# Mutating a nanobody against a putative MerR family transcription regulator

The target is a putative MerR family transcription regulator, or possibly one domain of it.

Target sequence: MALPAQKQSAYLTPQELVQRWNGAVTTGTLANWRNQGKGPAYTKFGSRVRYKLESVEAYEAKNMIGANDNDER

Starting nanobody binder, numbered sequentially along the chain: QVQLVESGGGLVRTGGSLRLSCAASGSISRILFAKWYRQAPGLQREWIATIDPIGDVDYASSVEGRFTGSRENEETVYLYLNNLEPEDTAVYYCEVLIYKTYRTYWGQGTQVTVSS

Predicted complex (target, then binder):
């Protein structure tokens, strides 16, 4: 079986990031953040923006110190 | 299991203030985003504010300058309601996106009533 068609080597579009965050922000908010130097790190391919999943996860963990259930409790 | 507790509503006079609280609890309960909404009887639910993971807040224009959202810590956010007016009367809801589940949870709502 081929890899799942939607798997893009752990990159997300702005729309996919909005979906990951269940609509907590909009693509417009993400664009504003990029202009302000805020939010997850991103890469551009031409005019298209992509977020590396690793960078999204780093943003999510920013200011997160030892989420209690990281442990094997 | 994540449990969400809202509090802080009540009856206040025009010009009064309240602090609404939204706290997530459970064995893993870190809020990535918190959003505040309100709904007056017979009206559509209105987005009020979004608090992001680092504590920055975006506001709806209808409440800008009067309401202040804040993050107390990873599990608790507040909404400070100042200079309240009768048209602010509504049930206020928080919706939170939780880190590990990436699922959205809603509170049951807390009533705010502003009298003249």
């Amino acid at each position: 079986m081929a890899l799942p068609a939607q798997k893009q080597s752990a990159y997300l579009t702005p729309q996919e990031l909005v979906q990951r965050w269940n609509g907590a922000v909009t693509t417009g908010t993400l664009a504003n953040w990029r202009n302000q130097g805020k939010g997850p790190a991103y890469t551009k391919f031409g005019s298209r923006v992509r977020y590396k999943l690793e960078s999204v996860e780093a943003y999510e963990a920013k200011n997160m110190i030892g989420a209690n259930d990281n442990d094997e409790r | 299991q994540v449990q969400l507790v809202e509090s802080g509503g009540g009856l206040v006079r025009t010009g009064g203030s309240l602090r609404l609280s939204c706290a997530a609890s459970g064995s893993i309960s870190r809020i990535l985003f918190a959003k505040w909404y309100r709904q007056a009887p017979g009206l559509q639910r209105e987005w009020i504010a979004t608090i992001d993971p680092i504590g920055d807040v975006d506001y709806a224009s209808s409440v800008e300058g009067r309401f202040t959202g804040s993050r107390e810590n990873e599990e608790t956010v507040y909404l400070y309601l100042n200079n309240l007016e009768p048209e602010d009367t509504a049930v206020y809801y928080c919706e939170v996106l939780i880190y590990k589940t990436y699922r959205t949870y809603w509170g049951q709502g807390t009533q705010v009533t502003v009298s003249s």

All structures and outcomes here are computed predictions, with nothing measured in a lab.

## Step 1: Lys100Arg

The binder's Lys100, in CDR3, has no steady contact with the target. Would Lys100Arg be predicted to help or hurt the interaction?

Neither, really. Arginine also finds no lasting partner, and exchanging one positive side chain for another probably matters little here. The starting sequence remains the working design.

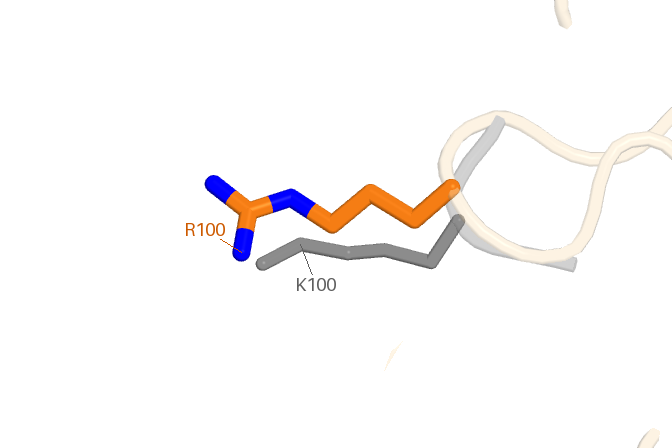
Lys100Arg, with the old binder laid onto the new pose, the old side chain gray and the new one orange; target residues, blue in close-ups, are too distant to appear. Dashes in these pictures mark polar contacts in a single prediction; the text follows the consensus of the predictions, so the two can differ.

## Step 2: Asp56Tyr

In CDR2, the binder's Asp56 forms a salt bridge with Lys38 in a target loop. Indicate whether Asp56Tyr raises, lowers or preserves predicted binding.

It raises it, and Tyr56 joins the working design. The ring packs against Lys38, whose long hydrocarbon stem may offer more than an exposed salt bridge does. Elsewhere, the binder's Asp52 and Asp58 gain hydrogen bonds to the target's Tyr59 and Trp33, respectively, and its Tyr102 now rests against the target's Trp21. Some of the benefit may therefore come from better overall seating.

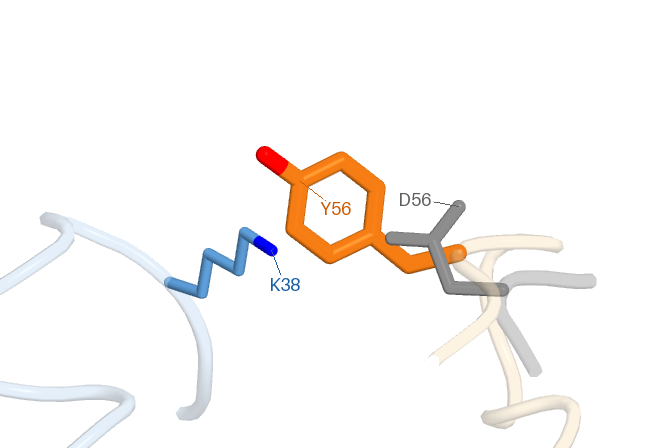
Asp56Tyr beside the target's Lys38.

## Step 3: Thr104Ser

The binder's Thr104, in CDR3, hydrogen-bonds to Asn22 in a target loop. Is the Thr104Ser variant predicted to bind worse than the working design?

No, it is better, and the mutation is kept. Serine makes a hydrogen bond to the same residue, so the contacts do not explain the gain. Perhaps dropping the methyl group lets the hydroxyl settle more comfortably.

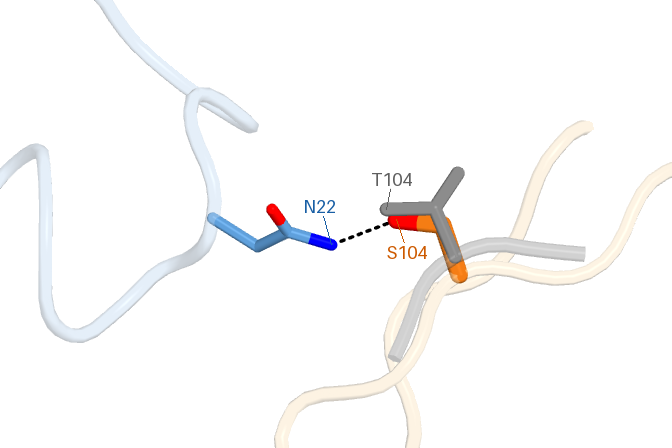
Thr104Ser beside the target's Asn22.

## Step 4: Ile54Glu

The binder's Ile54, in CDR2, lies against Tyr59 and Lys62 on a target helix. Tag the prediction for Ile54Glu as better, worse or a tie.

Better, so Glu54 is carried forward alongside Tyr56 and Ser104. Glutamate keeps both packing partners, and the binder's Tyr99 picks up contact with the target's Ala61. A negative charge may suit the neighborhood of the positive Lys62, although no salt bridge appears.

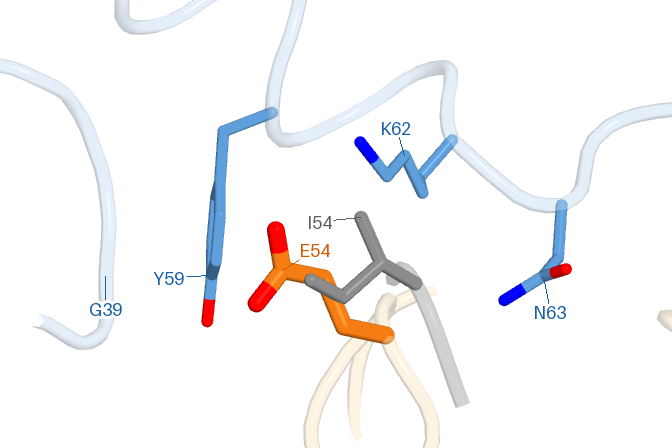
Ile54Glu with the target's Gly39, Tyr59, Lys62 and Asn63.

## Step 5: Tyr102Trp

In CDR3, the binder's Tyr102 hydrogen-bonds to the target's Arg20 and Glu60, and packs against both of them and Trp21. Should Tyr102Trp be expected to help or hurt?

It hurts badly and is dropped. Tryptophan retains only the packing on Glu60. The binder's Pro53 also loses the target's Glu60, and its Tyr99 loses Ala61. The larger ring lacks a hydroxyl and probably cannot link the two charged residues as tyrosine does.

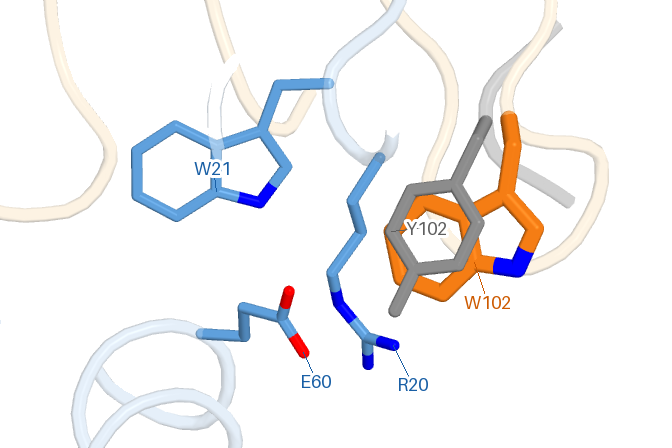
Tyr102Trp with the target's Arg20, Trp21 and Glu60.

## Step 6: Leu32Tyr

The binder's Leu32, in CDR1, rests on the target's helical Glu60. Does Leu32Tyr raise, lower or preserve the computed binding?

It lowers it sharply, so leucine stays. The complex can no longer be modelled with confidence, which leaves the new contacts unknown. One possibility is that a long, rigid ring does not fit where leucine meets the helix.

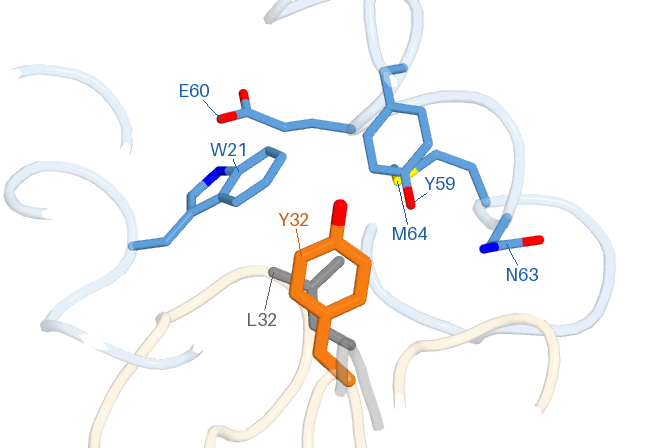
Leu32Tyr with the target's Trp21, Tyr59, Glu60, Asn63 and Met64.

## Step 7: Phe33Tyr

Also in CDR1, the binder's Phe33 nestles among the target's Trp21, Ala24, Val25 and Trp33. Is Phe33Tyr expected to bind worse than the working design?

Yes, far worse, and phenylalanine is retained. This variant has no reliable pose, so any explanation is tentative. The surrounding patch is hydrophobic, and an added hydroxyl could crowd it or be buried without a hydrogen-bonding partner.

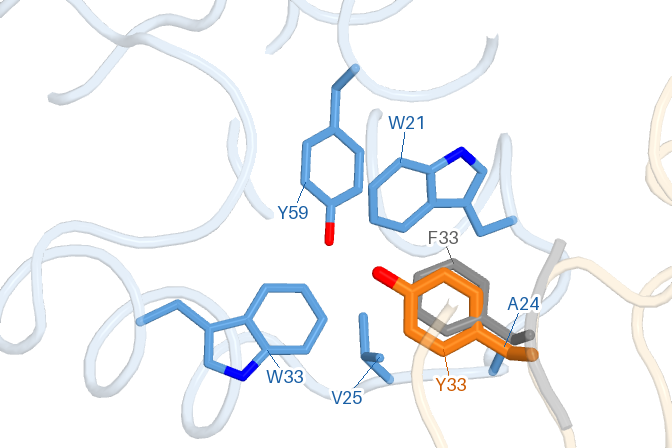
Phe33Tyr with the target's Trp21, Ala24, Val25, Trp33 and Tyr59.

## Step 8: Lys35Thr

The binder's Lys35, in CDR1, packs against the target's Ala24 and hydrogen-bonds to its backbone. Which tag fits the prediction for Lys35Thr: better, worse or tie?

Worse, by a wide margin, so Lys35 stays. Threonine only grazes Ala24 and is probably too short to reach the loop backbone. The binder's Phe33 gains contact with the target's Tyr59, but its Pro53 loses the packing on Glu60 and a backbone hydrogen bond to Asn63. Its Glu74 also loses a hydrogen bond to the target's Ile65 backbone.

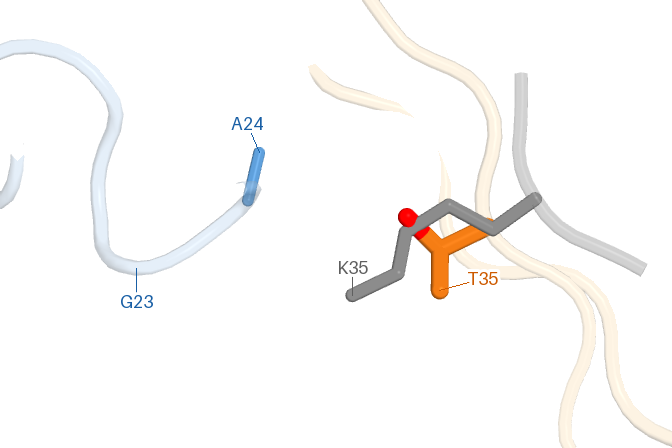
Lys35Thr beside the target's Gly23 and Ala24.

## Step 9: Tyr102Phe

The binder's Tyr102 packs on the target's Arg20, Trp21 and Glu60, with hydrogen bonds to the two charged residues. Would Tyr102Phe, which removes just the hydroxyl, help or hurt predicted binding?

It hurts greatly and is set aside. Phenylalanine keeps all three packing partners but neither hydrogen bond, and the binder's Tyr99 slips off the target's Ala61. This strongly suggests that the hydroxyl matters and that ring packing alone is not enough.

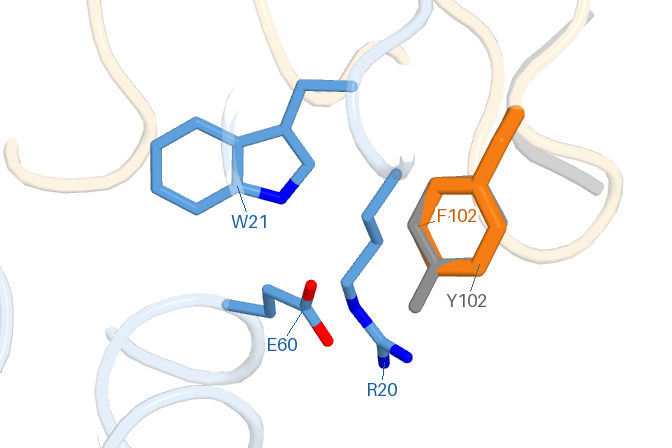
Tyr102Phe with the target's Arg20, Trp21 and Glu60.

## Step 10: Tyr99Leu

In CDR3, the binder's Tyr99 lies across the target's Glu60, Ala61 and Met64. Indicate whether Tyr99Leu is predicted to raise, lower or preserve binding.

It lowers it, and the working design keeps tyrosine. Leucine reaches only Glu60. The binder's Arg30 gains a hydrogen bond to that residue's backbone, while its Pro53 loses contact with the target's Glu60 and Asn63. A broad ring seems to cover the end of this helix better than a shorter, branched side chain.

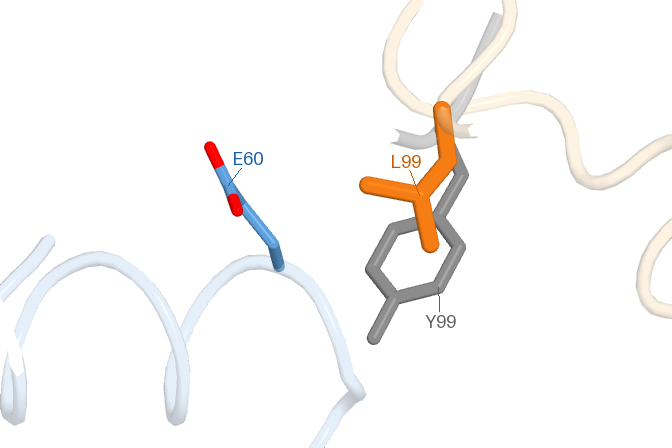
Tyr99Leu beside the target's Glu60, with the old binder laid onto the new pose.

## Step 11: Asp52Leu

The binder's Asp52, in CDR2, packs against the target's Trp33 and Tyr59 and hydrogen-bonds to the latter. Is the Asp52Leu variant worse than the working design in predicted binding?

Yes, much worse, so aspartate remains. Leucine touches only Trp33. The binder's Glu54 takes up a hydrogen bond to Tyr59 but leaves the target's Lys62, while the binder's Pro53 and Tyr99 lose Glu60 and Ala61, respectively. Despite its aromatic neighbors, this position seems to need a small polar group that can engage Tyr59.

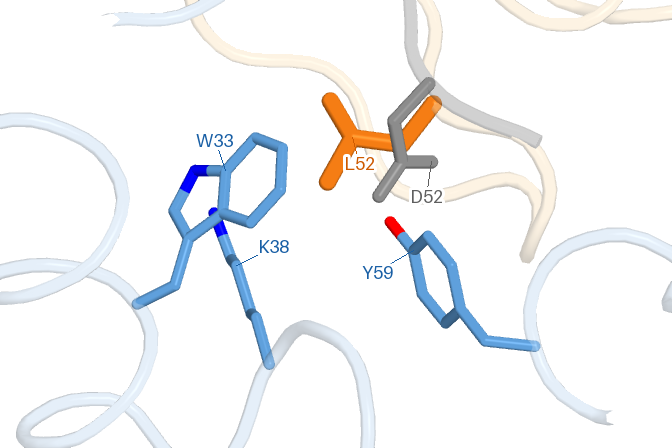
Asp52Leu with the target's Trp33, Lys38 and Tyr59.

## Step 12: Lys100Arg

The working design now carries Tyr56, Ser104 and Glu54, and its Lys100 still has no consistent target partner. In this setting, tag the computed result of Lys100Arg as better, worse or a tie.

A tie, so lysine is left in place. Arginine again forms no stable contact, suggesting that the position contributes little directly to the interface.

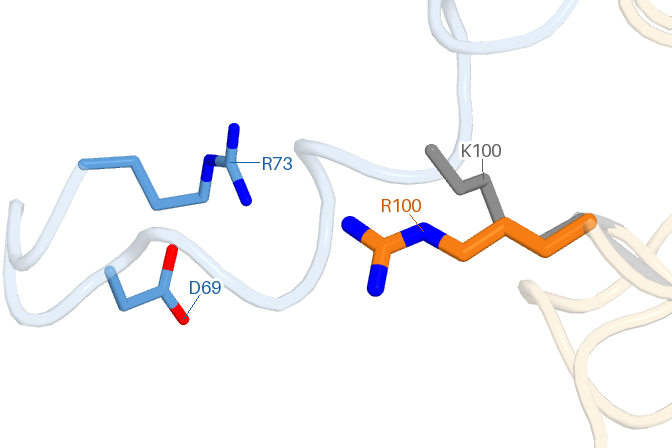
Lys100Arg with the target's Asp69 and Arg73.

## Step 13: Tyr99Asn

The ring of the binder's Tyr99 covers the target's Glu60, Ala61 and Met64. Is Tyr99Asn predicted to help or hurt the interaction?

It hurts severely and is not adopted. Asparagine merely brushes Glu60, and the binder's Lys35 stops packing on the target's Ala24. Leucine kept some packing here and cost less, which fits a need for a large, mostly nonpolar surface.

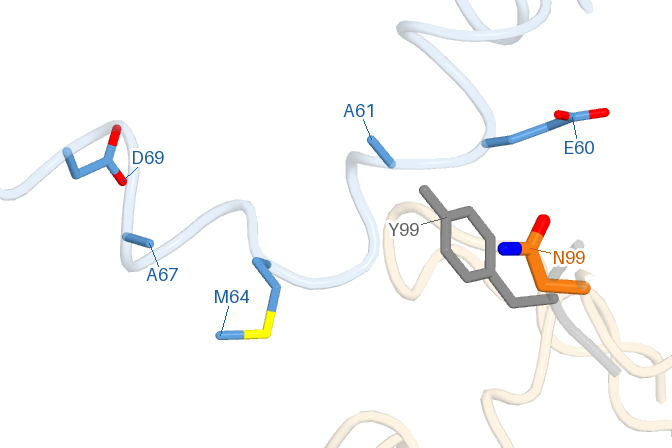
Tyr99Asn with the target's Glu60, Ala61, Met64, Ala67 and Asp69.

## Step 14: Ser104Arg

The binder's Ser104 hydrogen-bonds to the target's Asn22. Does Ser104Arg raise, lower or preserve the expected binding?

It lowers it, so serine stays. Arginine packs on Asn22 and hydrogen-bonds to its backbone, but other contacts shift. The binder's Phe33 and Lys35 stop packing on the target's Ala24, and its Asp52 leaves Trp33. New contacts from the binder's Arg30, Phe33 and Leu97 to the target's Glu60, Tyr59 and Ala24, respectively, do not compensate. Since serine also outperforms threonine, a small side chain probably fits best beside this loop.

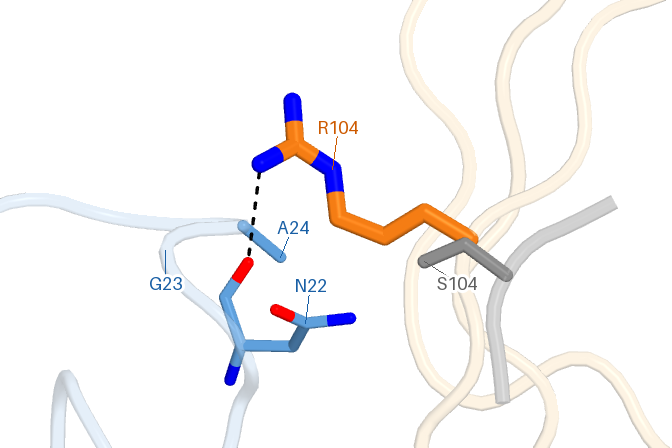
Ser104Arg with the target's Asn22, Gly23 and Ala24.

## Step 15: Tyr102Met

The binder's Tyr102 links the target's Arg20 and Glu60 through hydrogen bonds while packing on them and Trp21. Is Tyr102Met modelled as a worse binder than the working design?

Yes, it is worse, and tyrosine is kept. Methionine makes only glancing contact with those residues and Asn22. The binder's Pro53 loses the target's Glu60 and Asn63, and its Asp58 loses the hydrogen bond to Trp33. All three replacements lack tyrosine's hydroxyl, the likely common cause. The contacts do not explain why methionine costs less than either aromatic.

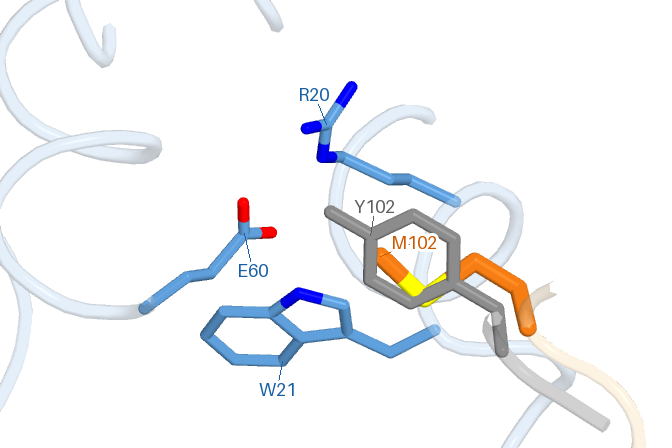
Tyr102Met with the target's Arg20, Trp21 and Glu60.

## Step 16: Arg30Gly

The binder's Arg30, in CDR1, leans on Met64 in a target loop. Is the predicted outcome of Arg30Gly better, worse or a tie?

Worse, so arginine remains. Glycine scarcely meets Met64, and the binder's framework residue Glu74 loses both its packing on the target's Ile65 and its hydrogen bond to that backbone. Arginine's long side chain may help hold this loop in place, and glycine may also loosen CDR1.

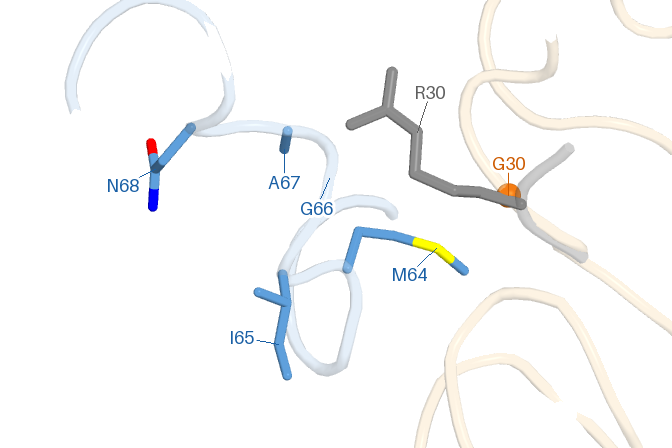
Arg30Gly with the target's Met64, Ile65, Gly66, Ala67 and Asn68.

## The overall best design

The best design carries Ile54Glu + Asp56Tyr + Thr104Ser. It is predicted to bind far better than the starting nanobody, and its interface is modelled with confidence.

Final sequence: QVQLVESGGGLVRTGGSLRLSCAASGSISRILFAKWYRQAPGLQREWIATIDPEGYVDYASSVEGRFTGSRENEETVYLYLNNLEPEDTAVYYCEVLIYKTYRSYWGQGTQVTVSS

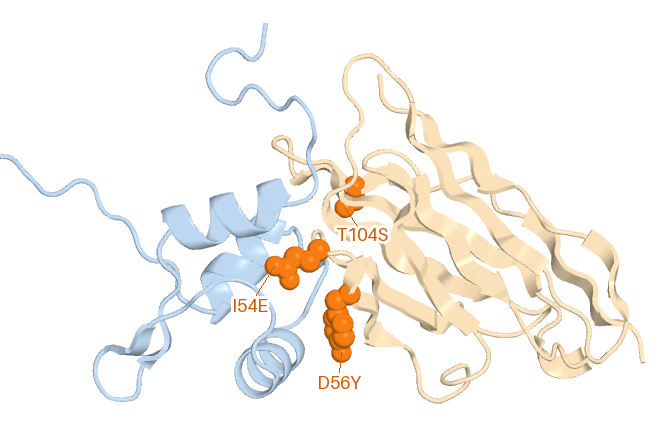
The whole final complex, with the target pale blue, the binder pale orange and the side chains that differ from the start as orange spheres.

## What this target wants from a binder

The predictions favor phenylalanine at binder position 33, against the hydrophobic patch formed by the target's Trp21, Ala24, Val25 and Trp33. They favor two tyrosines in CDR3: Tyr102, with its hydroxyl, between the target's Arg20 and Glu60, and Tyr99 as a broad cover over Glu60, Ala61 and Met64.

Around these, the preferred binder has a compact Leu32 against the target's Glu60, a long Lys35 reaching the Ala24 backbone, Arg30 resting on Met64 and a small Ser104 bonded to Asn22. In CDR2, Asp52 supplies a polar partner for the target's Tyr59, Glu54 suits the vicinity of Lys62, and Tyr56 packs on Lys38. The binder's Pro53, Asp58, Glu74 and Leu97 also make contact but are untested, while position 100 accepts lysine or arginine.

The predictions argue against enlarging binder positions 32, 33 or 104, shortening 30, 35 or 99, making 52 hydrophobic, or replacing Tyr102, even with another aromatic.